Nanobody variants against the CggR N-terminal DNA binding domain-containing protein

The target was the CggR N-terminal DNA binding domain-containing protein, or possibly one domain of it: MFSSLEEEIELIKRHVTILRLVKELQPVGIIKLSDISGLPQHKVRYSLRILEKKGIIKPSSSGAVITEKAEELLSNLERDIRRIKRELDECLE

The starting binder was this nanobody, numbered sequentially and not by an antibody scheme: QLQLVESGGGLVQAGGSMRLSCAASRNIELSPVGWHRQAPGKQRELVAKIGPEKTDYADSVKGRFTISRDNTKNTVYLQMNSLKVEDTAVYYCAAYDIRLNITYWGQGTQVTVSS

Predicted starting complex, target first:
Amino acid sequence: MFSSLEEEIELIKRHVTILRLVKELQPVGIIKLSDISGLPQHKVRYSLRILEKKGIIKPSSSGAVITEKAEELLSNLERDIRRIKRELDECLE
Amino acid sequence: QLQLVESGGGLVQAGGSMRLSCAASRNIELSPVGWHRQAPGKQRELVAKIGPEKTDYADSVKGRFTISRDNTKNTVYLQMNSLKVEDTAVYYCAAYDIRLNITYWGQGTQVTVSS
């Protein structure tokens, strides 16, 4: 139960790291993201694919760029994390 | 402009331990940061590097040195265990500013390992 949740949390953390790097470096491609993050290129490619599928980033002629959905996600991130933590805490009640 | 201040160096006996700190003047959470060293008459060499997702070490220090980061303090650490005389060097902190594509260096801290 918790081991699969922990794996999903690690994926979310990776996607958020990549998103923040795209925001800072846009337009940016896989090679530079891999070099700066330390992730292998295939994991960077996977995160970019997921972020693109959700409309959070989009391709451009010079690499990935963020969308307005990315700004919304990042501005709400703290609130959403606190809500999930509160829901987990309810298991202790 | 990013300023880096190393601390924690000094004299230690072989087999001992020492922890170096690199304090940054602003947030370095997304910045790759490295510890380098330069022994007398030698070229400066990378010892350890920490990025957002991965750490790397020179073969000569693997298993003995550990790099870590505390983003709440904008500080990167190098824990050095099982020190050898050949670890004697000036140790430099370097941080890569990903926006400006510039590497910033500290002034260095001397580590001397005596037998």

All structures and binding outcomes here were predictions, and none was checked by experiment.

The first variant carried L30D in the binder's CDR1, where Leu30 lay against the target's helical residues Arg20 and Leu21. Predicted affinity decreased. The variant could not be placed reliably on the target. Aspartate might have paired with Arg20, but a short, charged side chain was probably a poor replacement for the nonpolar contact with Leu21.

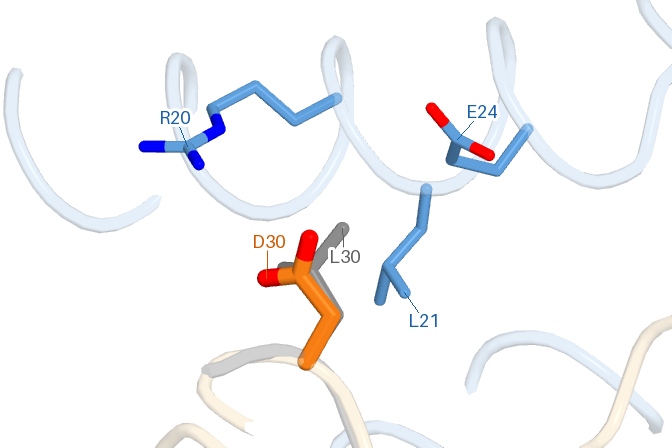
L30D beside target Arg20, Leu21 and Glu24, with the old side chain in gray, the new one in orange and target residues in blue. Here and below, any dashes link polar atoms that lie close in one sampled model; the text goes by what most predictions agree on, which may be fewer bonds.

In CDR3, I98D replaced an isoleucine that rested on the target's Leu25 and Ile36. Computed binding went down relative to the starting design, and the binding geometry became uncertain. Both target partners were aliphatic, so a carboxylate there would likely have shed water without gaining a polar partner.

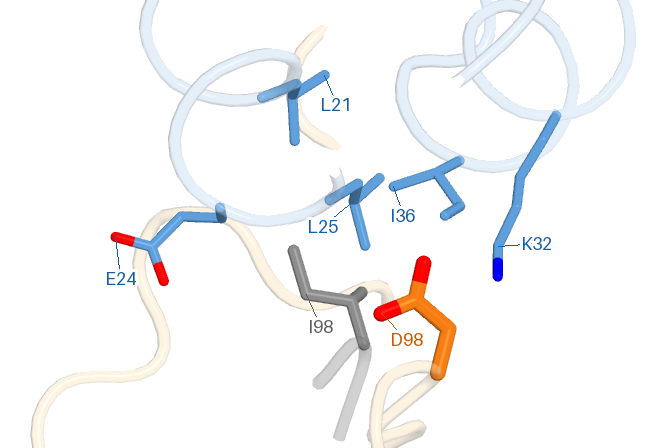
I98D with target Leu21, Glu24, Leu25, Lys32 and Ile36.

L30R put arginine in place of the leucine touching target Arg20 and Leu21. The predicted effect was negative, and no dependable complex emerged. Repulsion from Arg20 was plausible, but since both charges had now fared poorly, loss of leucine's fit was the simpler inference.

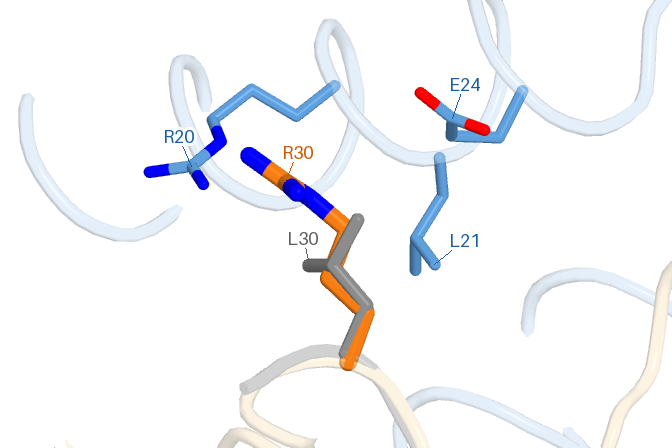
L30R with target Arg20, Leu21 and Glu24.

L30I exchanged the same leucine, against target Arg20 and Leu21, for its isomer. Predicted affinity decreased, and the binder's placement was unresolved. Isoleucine is about as hydrophobic as leucine but branches closer to the backbone, which suggested that shape mattered here as well as nonpolar character.

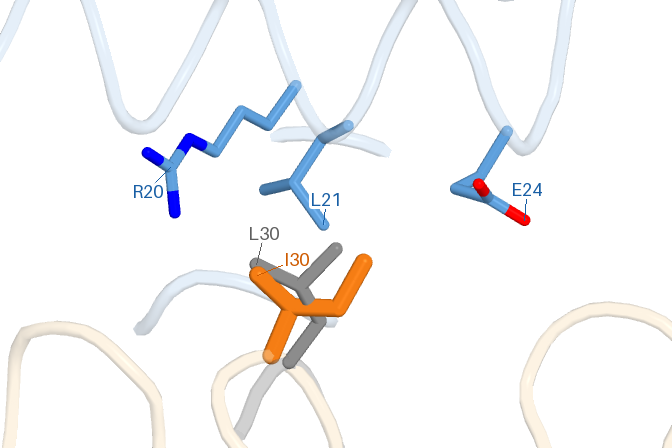
L30I with target Arg20, Leu21 and Glu24.

R99A shortened the CDR3 arginine that formed a salt bridge with the target's Glu24. Computed binding went down. The model offered no trustworthy contacts to inspect, but alanine could supply neither the reach nor the charge for that bridge, making its loss the likely cause.

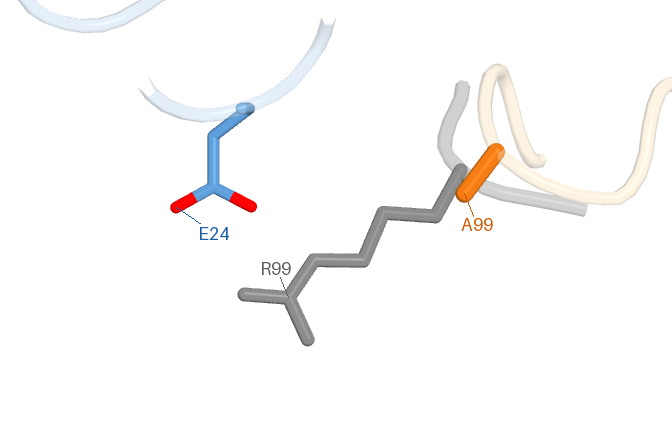
R99A with target Glu24.

One variant combined E29D in CDR1 with G51D in CDR2. The binder's Glu29 had formed a salt bridge with target Arg20, while its Gly51 only grazed target Ser37. Together the mutations had a negative predicted effect and left the binding mode in doubt. The shorter acid at position 29 may have reached Arg20 less easily, although the two effects could not be separated.

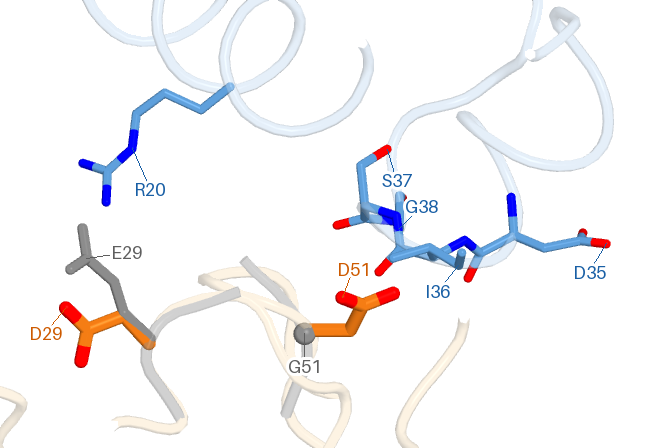
E29D and G51D with target Arg20, Asp35, Ile36, Ser37 and Gly38.

P32G and E53D were also made together. Pro32 in CDR1 sat against target Ile36. Glu53 in CDR2 touched target Thr17, Ser37 and Leu39, with a hydrogen bond to Thr17 and a backbone-to-backbone one to Ser37. Predicted affinity decreased, with no well-defined complex. Glycine may have loosened CDR1, or aspartate may have been too short to cover the same surface.

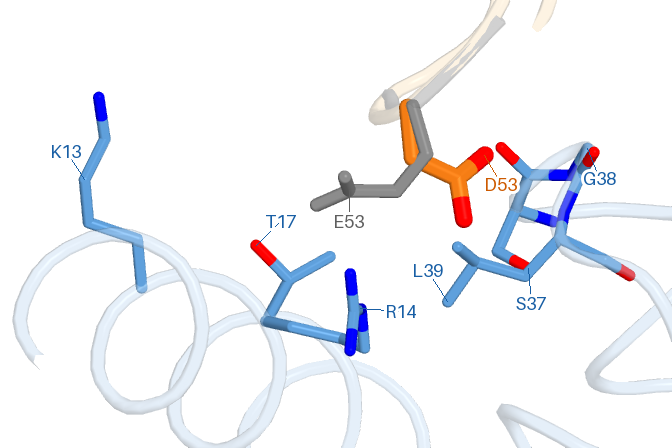
E53D with target Lys13, Arg14, Thr17, Ser37, Gly38 and Leu39.

L30N introduced a neutral amide where the binder's leucine met target Arg20 and Leu21. Computed binding went down, and the nanobody had no clear position on the target. Asparagine branches at the same carbon as leucine, so a similar outline apparently could not make up for the lost hydrophobic surface.

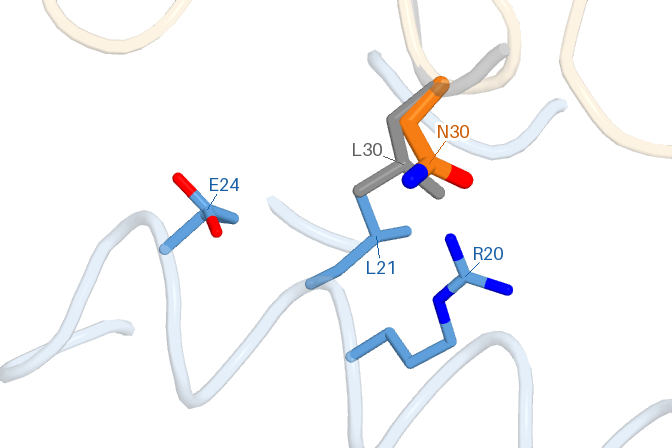
L30N with target Arg20, Leu21 and Glu24.

P52Y changed the CDR2 proline that leaned on target Ser37. The predicted effect was negative. The resulting model was too uncertain to assign contacts, but tyrosine could have crowded the site or released a loop shape that the proline ring had maintained.

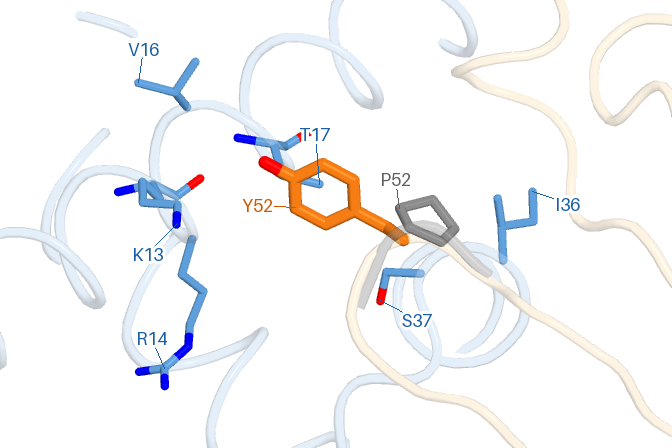
P52Y with target Lys13, Arg14, Val16, Thr17, Ile36 and Ser37.

I98W placed tryptophan where the binder's isoleucine contacted target Leu25 and Ile36. Predicted affinity decreased, and no convincing arrangement of the two proteins was found. Taken with I98D, this suggested that the patch suited a medium-sized aliphatic group more than either a charge or a broad ring.

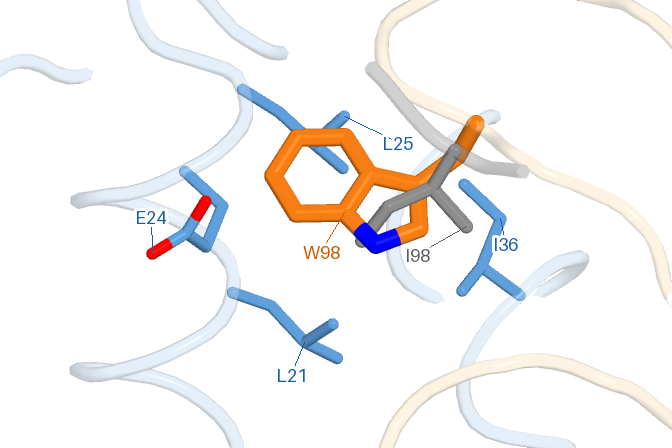
I98W with target Leu21, Glu24, Leu25 and Ile36.

P32I and E53T replaced the proline on target Ile36 and the glutamate spanning target Thr17, Ser37 and Leu39. Computed binding went down, so the starting design remained the current lead. The new contacts could not be established. Both replacements branch near the backbone and might have altered their loops, but neither was tested alone.

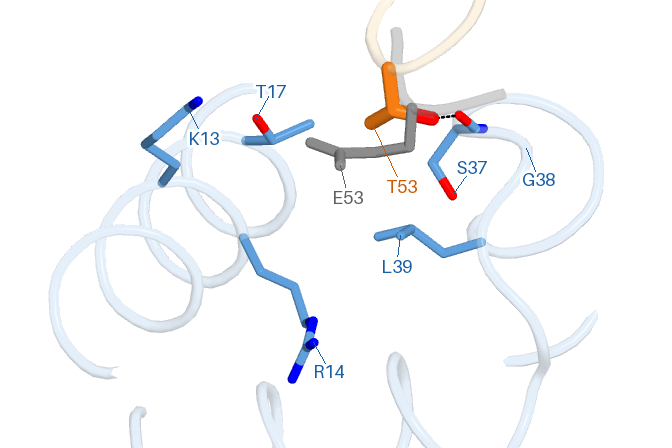
E53T with target Lys13, Arg14, Thr17, Ser37, Gly38 and Leu39.

E53M substituted methionine for the glutamate that hydrogen-bonded to target Thr17 and lay against Ser37 and Leu39. Predicted affinity increased greatly, and this variant became the current lead. The binder's Met53 gave up the hydrogen bond to Thr17 but still touched all of those target residues, kept the backbone bond to Ser37 and also reached target Arg14. A long, uncharged side chain probably fitted against the methyl group of Thr17, the side chain of Leu39 and the hydrocarbon stem of Arg14 without the cost of partly burying an acid. The original hydrogen bond had apparently been worth less than this nonpolar fit.

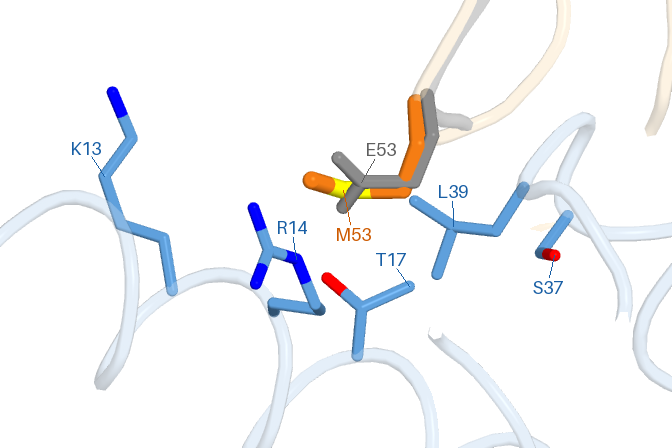
E53M with target Lys13, Arg14, Thr17, Ser37 and Leu39.

On the lead carrying Met53, P52N replaced the proline next to target Ser37. The predicted effect was negative. The binder's Asn52 touched target Thr17, Leu21 and Ser37, and its Leu30 gained a contact with target Glu24, but its Met53 no longer nestled against Ser37. Removing proline may have shifted CDR2 enough to spoil the neighboring fit, a cost that the added contacts did not appear to repay.

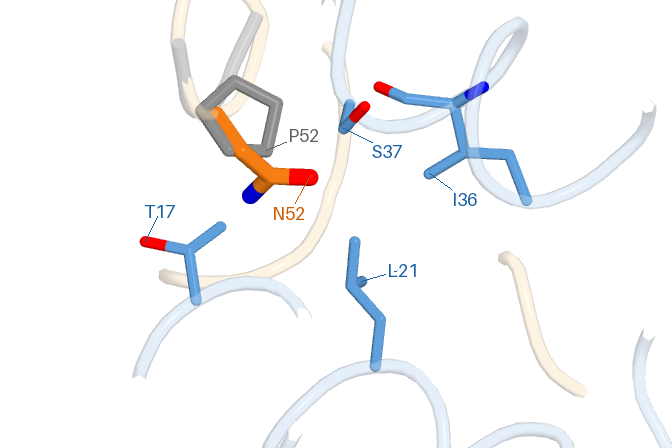
P52N with target Thr17, Leu21, Ile36 and Ser37.

P52N was then paired with K54H, changing both the proline on target Ser37 and the lysine on Gly38, in the adjoining target loop. Computed binding went down sharply against the current lead, and the complex was no longer modelled reliably. Because P52N alone had cost less, K54H seemed to add harm in this setting, perhaps because a short, rigid ring could not lie along the loop as lysine had.

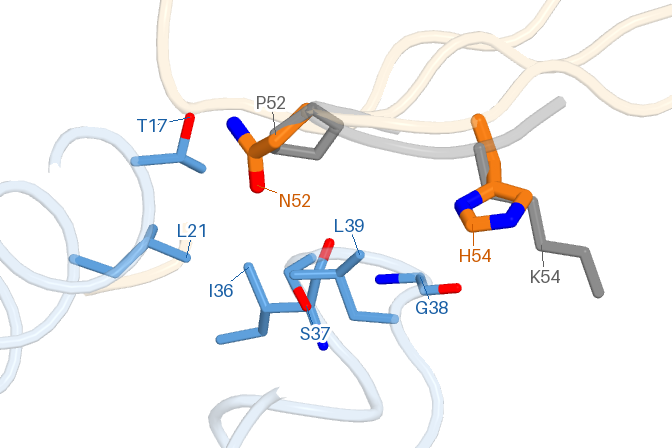
P52N and K54H with target Thr17, Leu21, Ile36, Ser37, Gly38 and Leu39.

L30F and K54R enlarged the leucine on target Arg20 and Leu21 and the lysine on target Gly38. A large decrease in predicted affinity followed. The binder's Phe30 and Arg54 kept the same partners as their predecessors, so the contacts did not explain the drop, and it could not be assigned to either mutation.

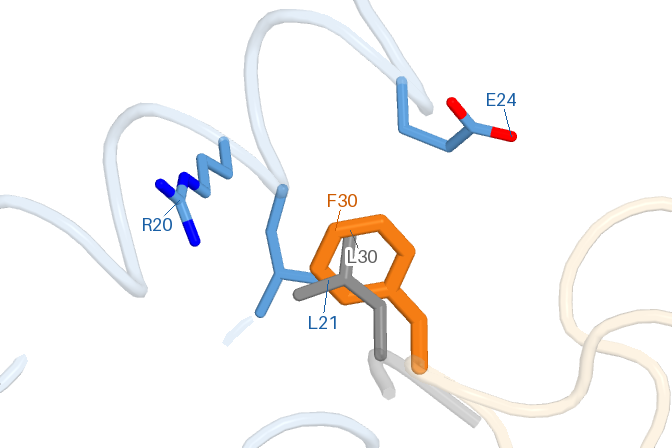
L30F with target Arg20, Leu21 and Glu24.

P52H brought histidine to the position where proline met target Ser37. The predicted effect was strongly negative, with no settled binding orientation, and the E53M variant stayed the current lead. Tyrosine, asparagine and histidine had all fallen short here, which pointed to proline's compact shape or its restraint of the backbone as the useful property.

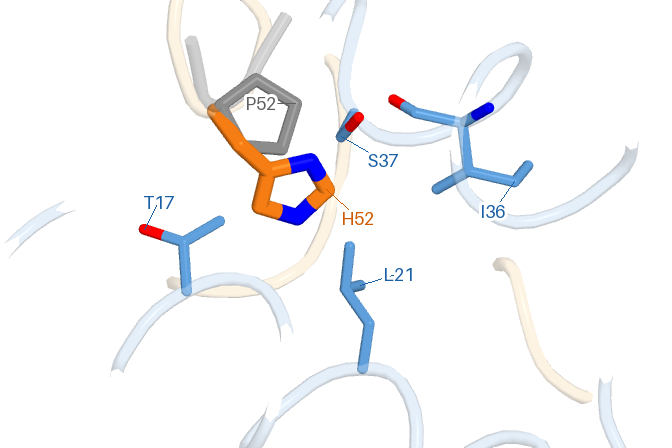
P52H with target Thr17, Leu21, Ile36 and Ser37.

T55I in CDR2 came with Y96L in CDR3. In the current lead, Thr55 had no persistent contact with the target, and Tyr96 only brushed target Ile36. Computed binding went up, and both mutations were carried forward. The binder's Ile55 likewise found no steady partner and its Leu96 remained at the fringe of Ile36, leaving the gain unexplained by contacts. An effect on the nanobody's own loops was possible, from either mutation or both.

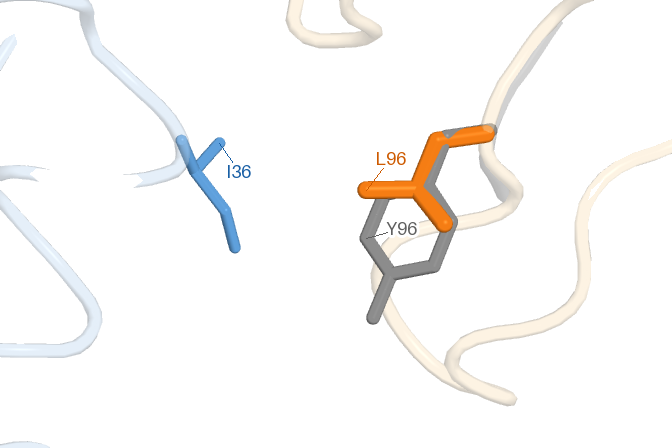
Y96L with target Ile36.

G51D was next made alone, at the glycine that lightly touched target Ser37. Predicted affinity increased, making this the current lead. The binder's Asp51 rested against target Gly38. No salt bridge appeared, so the benefit may have come from having a side chain that reached the target loop. The same mutation had been part of an unfavorable pair with E29D, which cast suspicion on E29D, although the surrounding binder sequence had also changed since then.

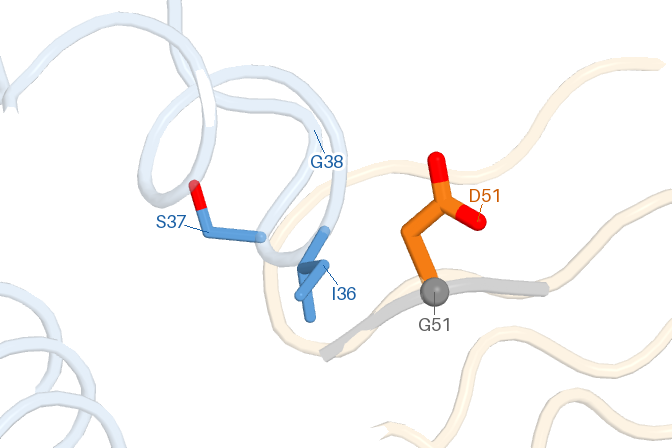
G51D with target Ile36, Ser37 and Gly38.

D51Y and M53L changed two CDR2 residues together. Asp51 had contacted target Gly38, while Met53 in this lead touched target Lys13, Arg14, Thr17, Ser37 and Leu39. The predicted effect was positive, and both were kept. The binder's Tyr51 covered Ser37 as well as Gly38. Its Leu53 no longer reached Lys13 but retained the other partners and the backbone hydrogen bond to Ser37. The aromatic ring may have offered a broader surface to the end of the target helix while leucine preserved the nonpolar fit, but neither mutation could be credited separately.

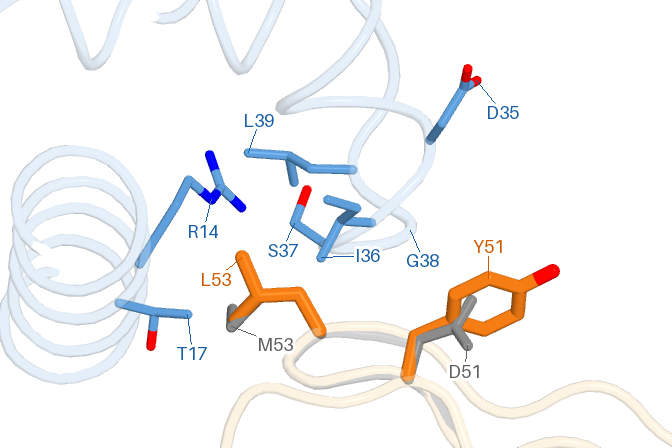
M53L and D51Y with target Arg14, Thr17, Asp35, Ile36, Ser37, Gly38 and Leu39.

That variant was the best overall, differing from the start by G51Y, E53L, T55I and Y96L. Its predicted affinity was far higher than the starting design's, and its interface was modelled with confidence.

Its sequence was: QLQLVESGGGLVQAGGSMRLSCAASRNIELSPVGWHRQAPGKQRELVAKIYPLKIDYADSVKGRFTISRDNTKNTVYLQMNSLKVEDTAVYYCAALDIRLNITYWGQGTQVTVSS

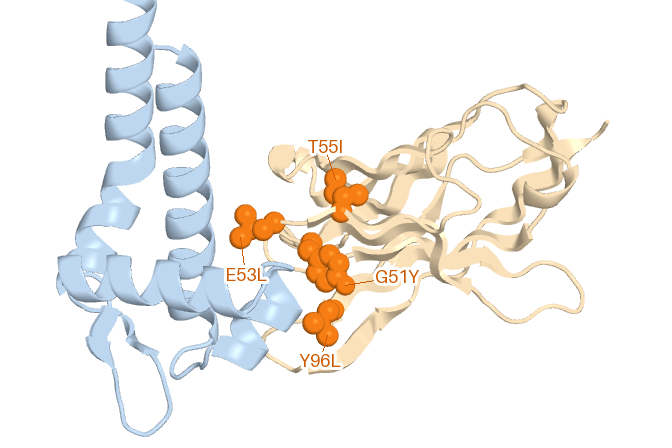
The whole final complex, with the target in pale blue, the binder in pale orange and the side chains that differ from the start as orange spheres.

Overall, the predictions favored a binder that laid nonpolar side chains on the target's helices and fitted CDR2 closely around target Ser37, Gly38 and Leu39. The clearest preference was at binder position 53, for methionine or leucine against target Arg14, Thr17 and Leu39, with the backbone hydrogen bond to Ser37 intact. Beside it, they favored proline at 52, lysine at 54 and a side chain at 51 that reached target Gly38, as aspartate and tyrosine did. The binder's Ile55 and Leu96 were favored as a pair, without a clear interface role.

In the other loops, the predictions favored keeping the binder's Leu30 on target Arg20 and Leu21, and its Ile98 on target Leu25 and Ile36. The best design also retained binder Pro32 on target Ile36, and salt bridges from binder Glu29 to target Arg20 and from binder Arg99 to target Glu24. The evidence for binder positions 29, 32 and 54 was less direct, because they were changed only in pairs. The changes to avoid, judged by computed binding, were charged, polar or differently branched residues at 30, an acid or a bulky ring at 98, and removal of the binder's Pro52 or Arg99. Short polar residues at 53 and phenylalanine at 30 also warranted caution, having appeared only in pairs that lowered predicted affinity.